The target is the RutC family protein BU371 from Buchnera aphidicola: MTVTTNLNENFDPIGPYKTSIQVENLIFISGQISKTFNKTQNNIIVQTKEILNNIKSILKNHNAKVKDIIKTTIFLTNLENLDSVNSIYKKFFMKYSNQFPTRSCIEVSKLPYNASIEIETIAYKKNR

The starting design is a 65-residue minibinder: MERYRFDGAMTARTLRHKGRTYTADVLPVRDRAGRRKYLALVYIPDSAGPRLYIFTEAEFEALTS

Folding the sequences together gives this model.
Amino acid sequence: MTVTTNLNENFDPIGPYKTSIQVENLIFISGQISKTFNKTQNNIIVQTKEILNNIKSILKNHNAKVKDIIKTTIFLTNLENLDSVNSIYKKFFMKYSNQFPTRSCIEVSKLPYNASIEIETIAYKKNR
Amino acid sequence: MERYRFDGAMTARTLRHKGRTYTADVLPVRDRAGRRKYLALVYIPDSAGPRLYIFTEAEFEALTS
């Protein structure tokens, strides 16, 4: 993808970082953003769904489940999108878990790749 | 998938790389072979949350020297 400004480039100054790391039962998942860039369709609902499904897939690679999520942090470039994000978020956790993790939500000036939303996750894998 | 175990407490550190400095929270861990590594949550300007790294002892020494 050709970026018209440097605002859309994600800079990794120390080299590649990990998508997830597991230390004993704790799973740290780096902030996820939607990697689908559509200049005519910057849809917060689509981005939120894609991010949550990515997180579910990453957990599966650790033999963990959505109900193992204990904390989420949501970064938005515009808090007016929070109601839309909450609609998707609540459906996701109701479908795959009978509980919600603790959560922070904050507005930031900018996200990598000019994304509208980023979600960072911590999970605790229970032995089942 | 790589798995680690705790090998000490998390501490705040300053990392230096290519003329720049970064604040990080660093947790010593051990891999399955018992080798010490460093899990780092590195705070990058213009990033909302930290980036996750695993450094070898040699890499960590280079970043902190």

The site spans a target loop running from P13 to K18, the strands bearing I21, V23 and F28, and a patch around F75 with the acidic E118 and E120 nearby. The binder's first and fifth strands make backbone hydrogen bonds with the target, at Q22/E24 and K18 respectively. All structures and changes in binding here come from computation, not measurement.

The first round is R3T, in the binder's N-terminal loop, where arginine lies close to the like charge of target K125. Modeling suggests that the binder gains affinity. Threonine packs against target Q22, and removing the repulsion probably helps. R3T enters the parent sequence, the best design so far and the basis for the next round.

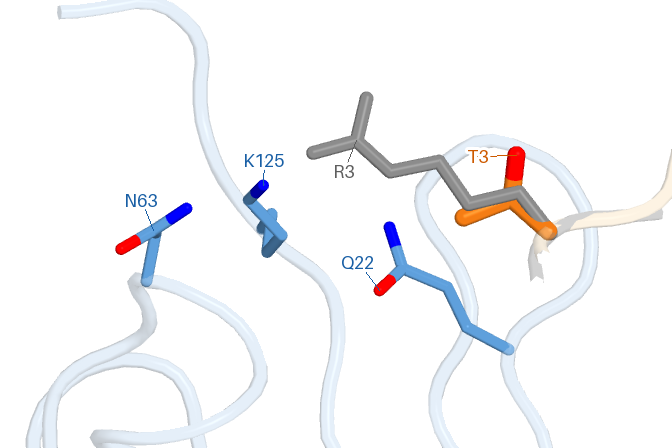
R3T beside target Q22 and K125, with the old side chain gray, the new one orange and target residues blue. In every panel, a dashed line is a polar contact in that particular model; only those that persist from model to model count as bonds in the text.

Next is L52Y in the fifth strand, where leucine pairs its backbone with target K18 and rests on I21, F28, I29 and S30. Were the binder to take it on, predicted binding would be about the same. Tyrosine keeps the pairing and the contacts with F28 and S30, its larger ring perhaps compensating for the loss of I21 and I29. Leucine stays.

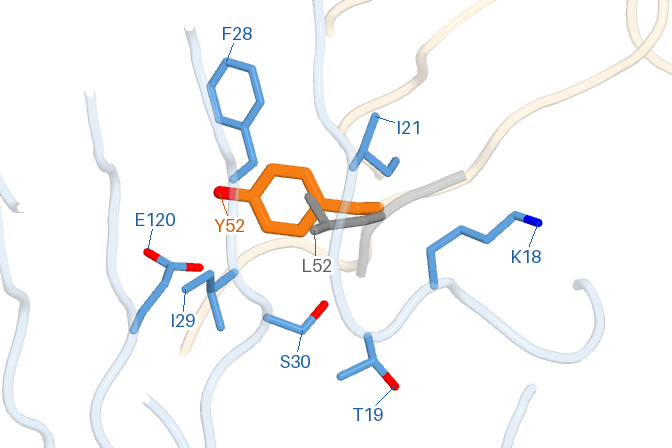
L52Y among target K18, I21, F28, I29 and S30.

L41M/A48P changes a fourth-strand leucine with no steady target contact and a loop alanine touching target F75. The computed result is an improvement on the parent sequence. M41 reaches target F28, while P48 adds target V108 and L111 to F75. Either gain in nonpolar packing could be responsible, and both mutations are kept.

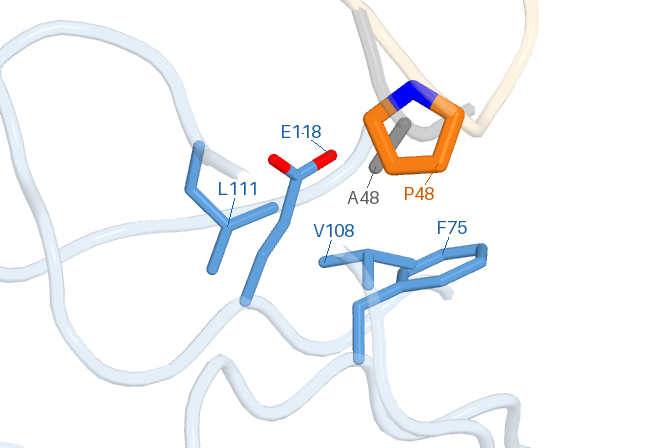
A48P with target F75, V108 and L111.

P50K replaces a fifth-strand proline that only grazes target E120. The variant's predicted affinity increases. K50 hydrogen-bonds to E120 through its backbone, plausibly using the amide hydrogen that proline lacks, and its positive charge suits this acidic neighborhood. It joins the parent sequence.

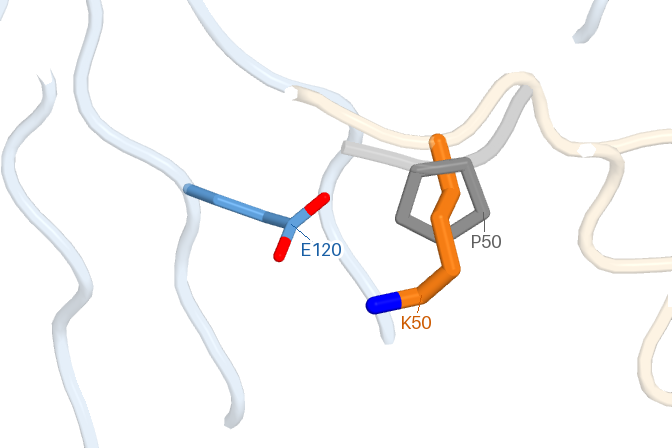
P50K next to target E120.

Further along that strand, F55E alters a phenylalanine lying against target I14. Modeling indicates that the binder loses affinity. Glutamate finds no lasting contact, and binder I54 comes away from target K18. A carboxylate is presumably a poor cover for isoleucine, so F55 remains.

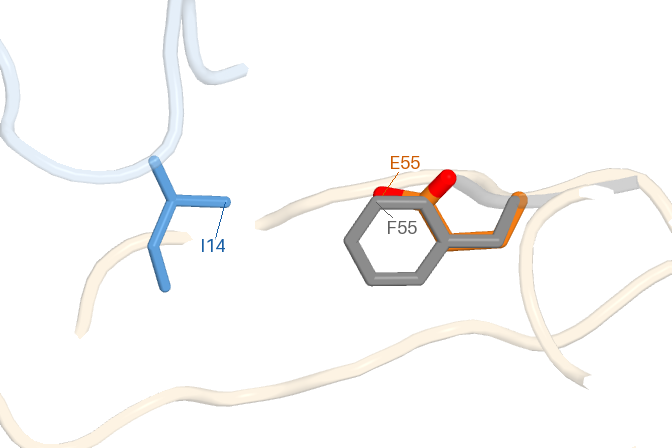
F55E and target I14.

Y22V/G49D involves a third-strand tyrosine on target P13 and I14, and a loop glycine that brushes target F75, E118 and E120. With both, the binder would suffer a large predicted loss of binding. V22 holds only P13, and D49 brings negative charge close to E118. The K50 hydrogen bond also goes, as does the packing of binder H17 on target I14 and binder L52 on target I29. Lost packing and repulsion could each contribute, and the pair is dropped.

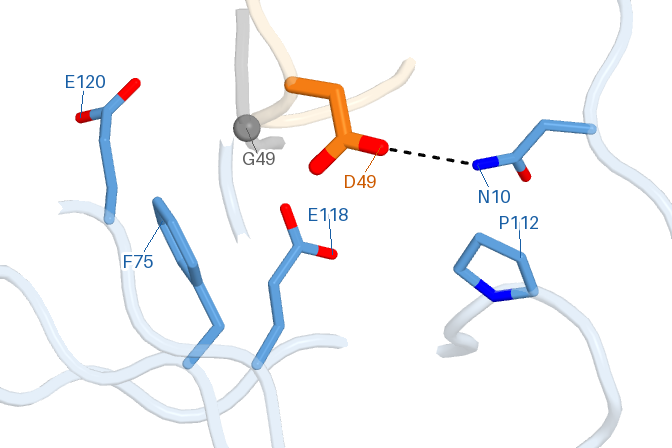
G49D near target F75, E118 and E120.

In S47D/R51K, the loop serine barely reaches target P112, while the fifth-strand arginine bonds to the backbone of target F11, forms a salt bridge with D12 and lies on Y17. The pair computes as level with the parent sequence. D47 packs on P112 but approaches the like charge of target E118, and K51 retains only Y17. The new packing may offset these costs, or they may simply be small. Neither mutation is kept.

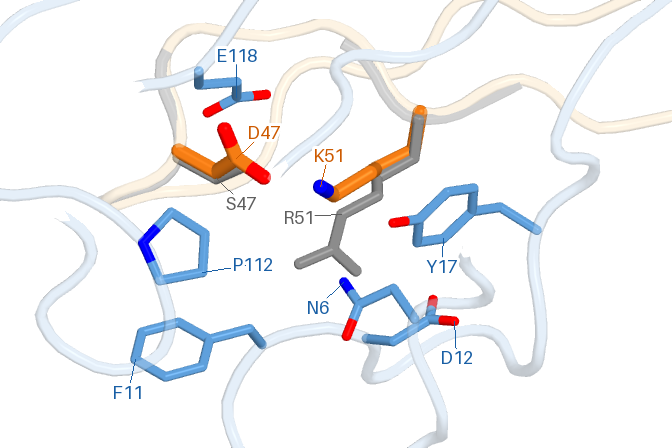
S47D and R51K with target F11, D12, Y17, P112 and E118.

R5K/P48F changes a first-strand arginine resting on target E24 and the proline on target F75, V108 and L111. Predicted affinity decreases. K5 still meets E24, and F48 keeps F75 and V108 but loses L111, although binder S47 now touches target P112. The loop may prefer proline's compact, rigid ring, but the lysine could share the blame. Both are discarded.

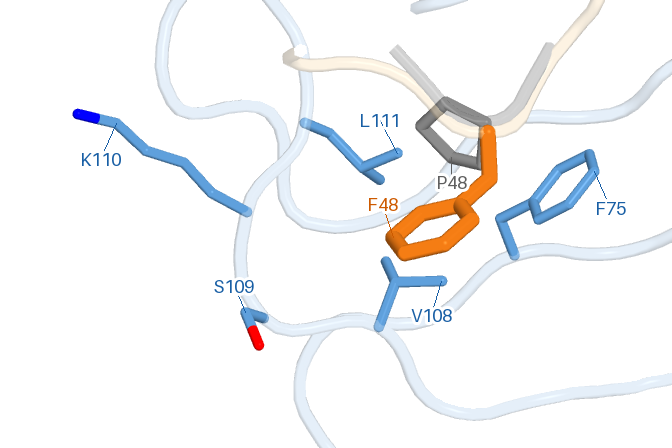
P48F with target F75, V108 and L111.

T3S/L39Y takes the threonine on target Q22 together with a fourth-strand leucine on target I21 and F28. In the model, the binder loses a great deal of affinity. Both new residues keep the same partners, so the contacts do not explain the drop, though tyrosine might crowd a space that fits leucine. The parent sequence is unchanged.

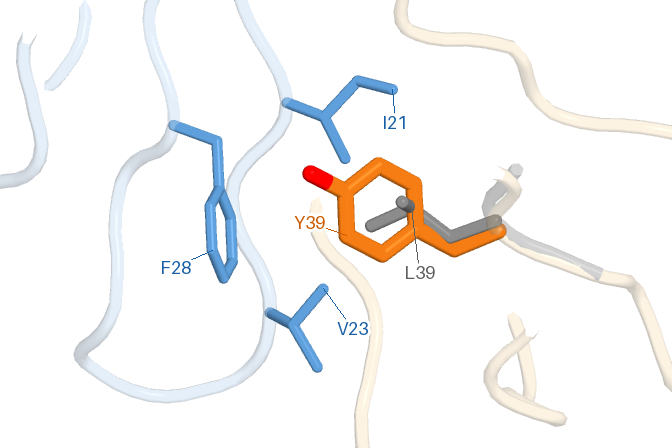
L39Y with target I21, V23 and F28.

K18R concerns the binder's own K18, a loop residue with no steady hold on the target. Making the swap would leave predicted binding essentially unchanged. Arginine finds no partner either, as one might expect of a conservative change at the margin, and lysine stays.

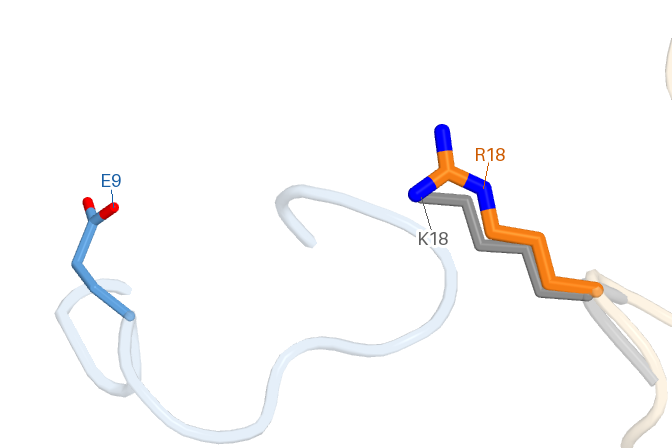
Binder mutation K18R and target E9.

M1P/G49A changes the terminal methionine, on target helix residues N61 and H62, and the glycine skimming target F75. Computed binding improves over the parent sequence. P1 keeps the same partners, while A49 packs on F75. Contacts shift elsewhere too: binder L15 meets target I14, binder Y22 bonds to the backbone of target P13, and V42 replaces I44 against that proline, while P48 loses target L111. The added methyl is an appealing explanation, but cannot be separated from the effect of P1. Both are carried forward.

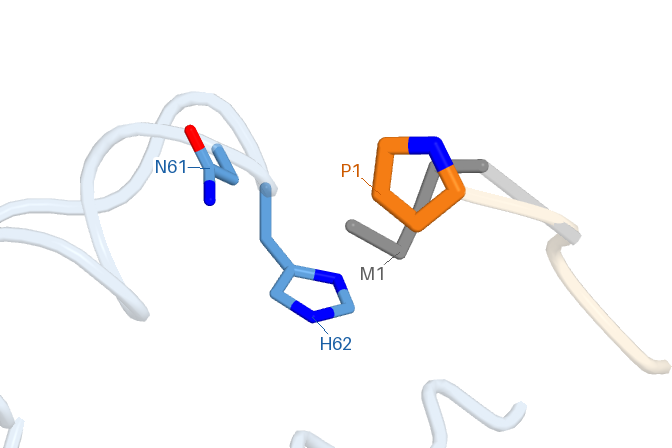
M1P beside target N61 and H62.

Y43F/Y53L replaces two tyrosines. Y43, in the fourth strand, hardly touches target P13, whereas Y53, in the fifth, lies along target I14 through Y17 and hydrogen-bonds to the backbone of I14 and G15. Predicted affinity falls sharply. F43 has no steady contact, and L53 keeps the packing without the hydrogen bonds. Binder Y22 loses its bond to P13 and V42 its packing there, though binder H17 gains a bond to that backbone. The missing Y53 hydroxyl is the likeliest cause, but is not tested alone. Both tyrosines stay.

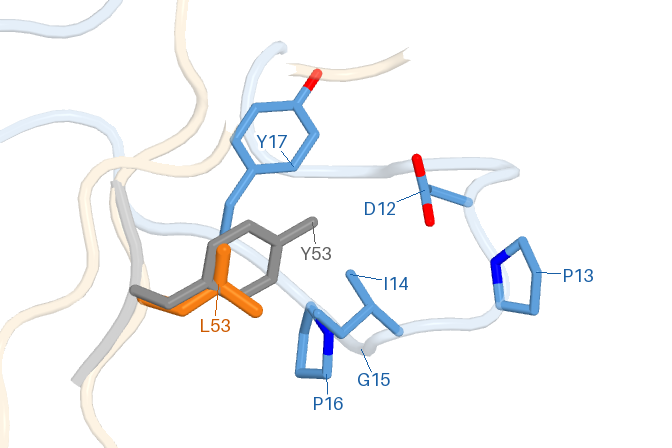
Y53L along the target loop from D12 to Y17.

In Y4F/L15M, the first-strand tyrosine covers target I21 and V23 and pairs its backbone with Q22 and E24, and the second-strand leucine touches target I14. Modeling suggests that the binder retains its affinity. All these contacts survive, so this hydroxyl appears dispensable and methionine seems an adequate stand-in for leucine. The pair is not adopted.

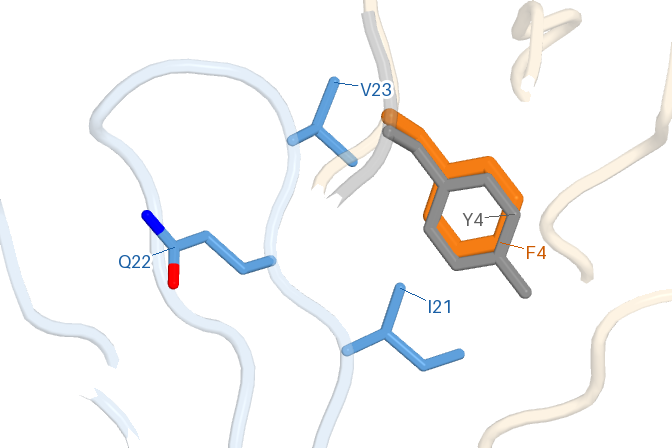
Y4F with target I21, Q22 and V23.

R5E/P48K revisits the arginine, now only skirting target V23 and E24, and the proline on target F75 and V108. Were the binder to adopt both, it would be expected to bind less well. E5 rests against the acidic E24, and K48 makes only glancing contact with target F75 and I106, though binder R51 gains a hydrogen bond to target Y17. Lost nonpolar packing is a plausible cause, but both replacements of P48 have come with a change at R5. The pair is set aside.

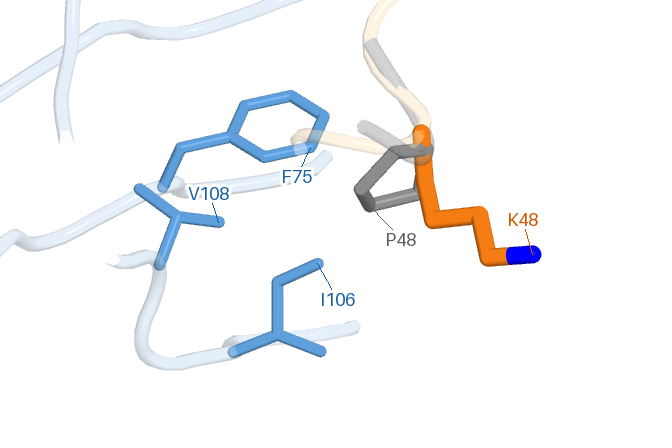
P48K with target F75, I106 and V108.

F6G removes a first-strand ring that lies on target V23 and E24, at a position whose backbone also bonds to E24. The prediction is a large regression from the parent sequence. Glycine preserves the hydrogen bond but none of the packing, and may also loosen the strand. Backbone bonding alone seems insufficient, and F6 is retained.

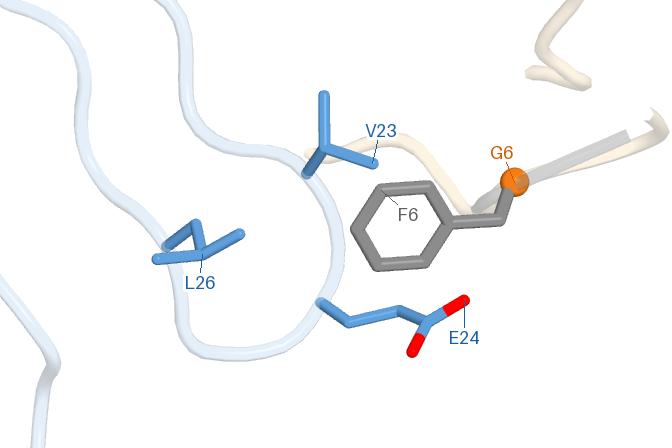
F6G with target V23, E24 and L26.

L52I returns to the leucine that bonds through its backbone to target K18 and S30 and packs on I21, F28, I29 and S30. The variant's computed affinity decreases. Isoleucine keeps all those contacts, leaving no obvious cause. Since tyrosine was tolerated, branching at the beta carbon may be what fits poorly. Leucine again stays.

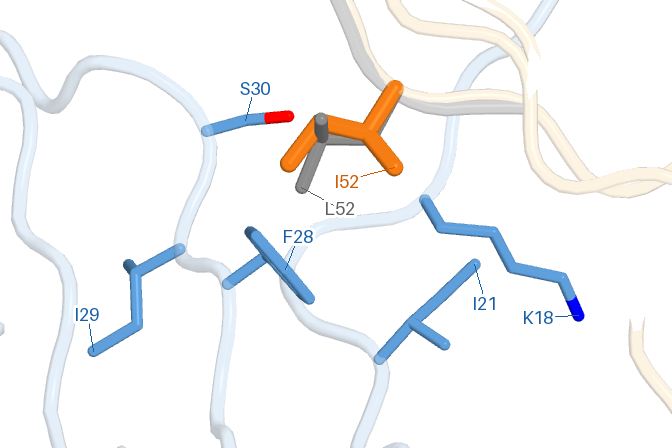
L52I among target K18, I21, F28, I29 and S30.

L63N lies in the binder's helix, where leucine touches target I14. Modeling points to a loss of affinity. Asparagine makes no steady contact, binder L15 leaves I14, and Y22 and V42 lose their bond and packing, respectively, at target P13. Binder I44 and P48 regain target P13 and L111, apparently without making up the difference. The leucine probably helps organize the nonpolar cluster around I14, and it is kept.

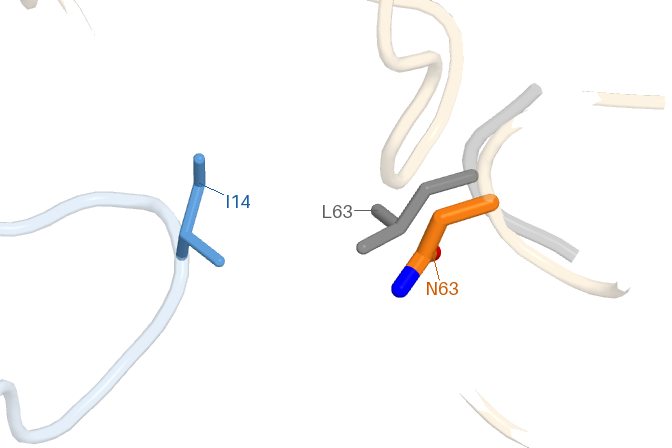
L63N and target I14.

M41H/Y53R changes the methionine on target F28 and the tyrosine bonded along the target's I14 to Y17 stretch. Predicted binding would be far weaker with this pair. H41 still touches F28, while R53 bonds to the backbone of I14 and P16 but packs only on Y17. The hydrogen bonds from binder Y22 to target P13 and binder K50 to target E120 disappear. Together with the leucine variant, this suggests that position 53 needs both a ring and a hydroxyl, although each variant carries a second mutation. Neither change is kept.

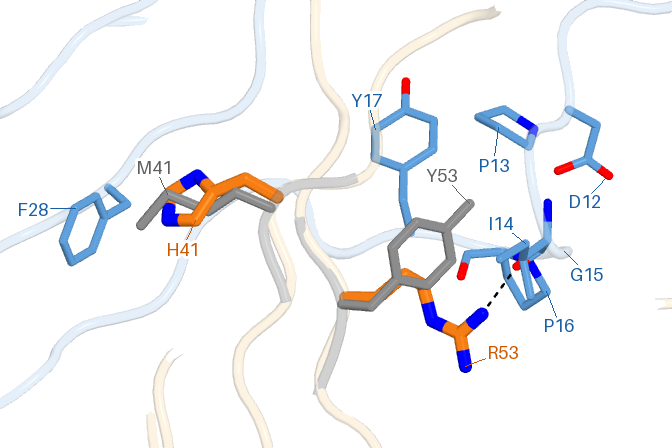
M41H and Y53R with target F28 and the loop from D12 to Y17.

The best design therefore carries M1P/R3T/L41M/A48P/G49A/P50K. It has a confidently modeled interface and is predicted to bind far better than the start: PETYRFDGAMTARTLRHKGRTYTADVLPVRDRAGRRKYLAMVYIPDSPAKRLYIFTEAEFEALTS

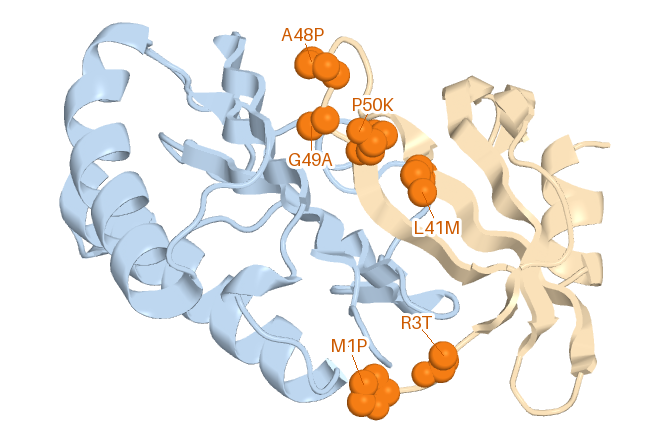
The final complex, with the target pale blue, the binder pale orange and side chains that differ from the start as orange spheres.

Against this target, the predictions favor backbone pairing through binder positions 4 and 52, backed by well-fitted nonpolar side chains. Target I21, V23 and F28 suit an aromatic at binder position 4, phenylalanine at 6, and leucine at 39 and 52, with methionine at 41 as a possible help. The target's P13 to Y17 loop prefers Y53 and Y22, which offer both packing and hydrogen bonds, and hydrophobic cover for I14 from binder F55 and L63.

Near target F75, the models favor the compact P48 and A49, followed by K50; in the final model K50 and R51 form salt bridges with target E120 and E118. Binder position 3 does better with threonine than with a positive charge beside target K125. The changes to avoid are polar residues against target I14, loss of the ring at binder position 6, isoleucine at 52 and, less certainly because they were tried only in pairs, acid at 49, bulk or charge at 48, tyrosine at 39 and replacement of Y22 or Y53.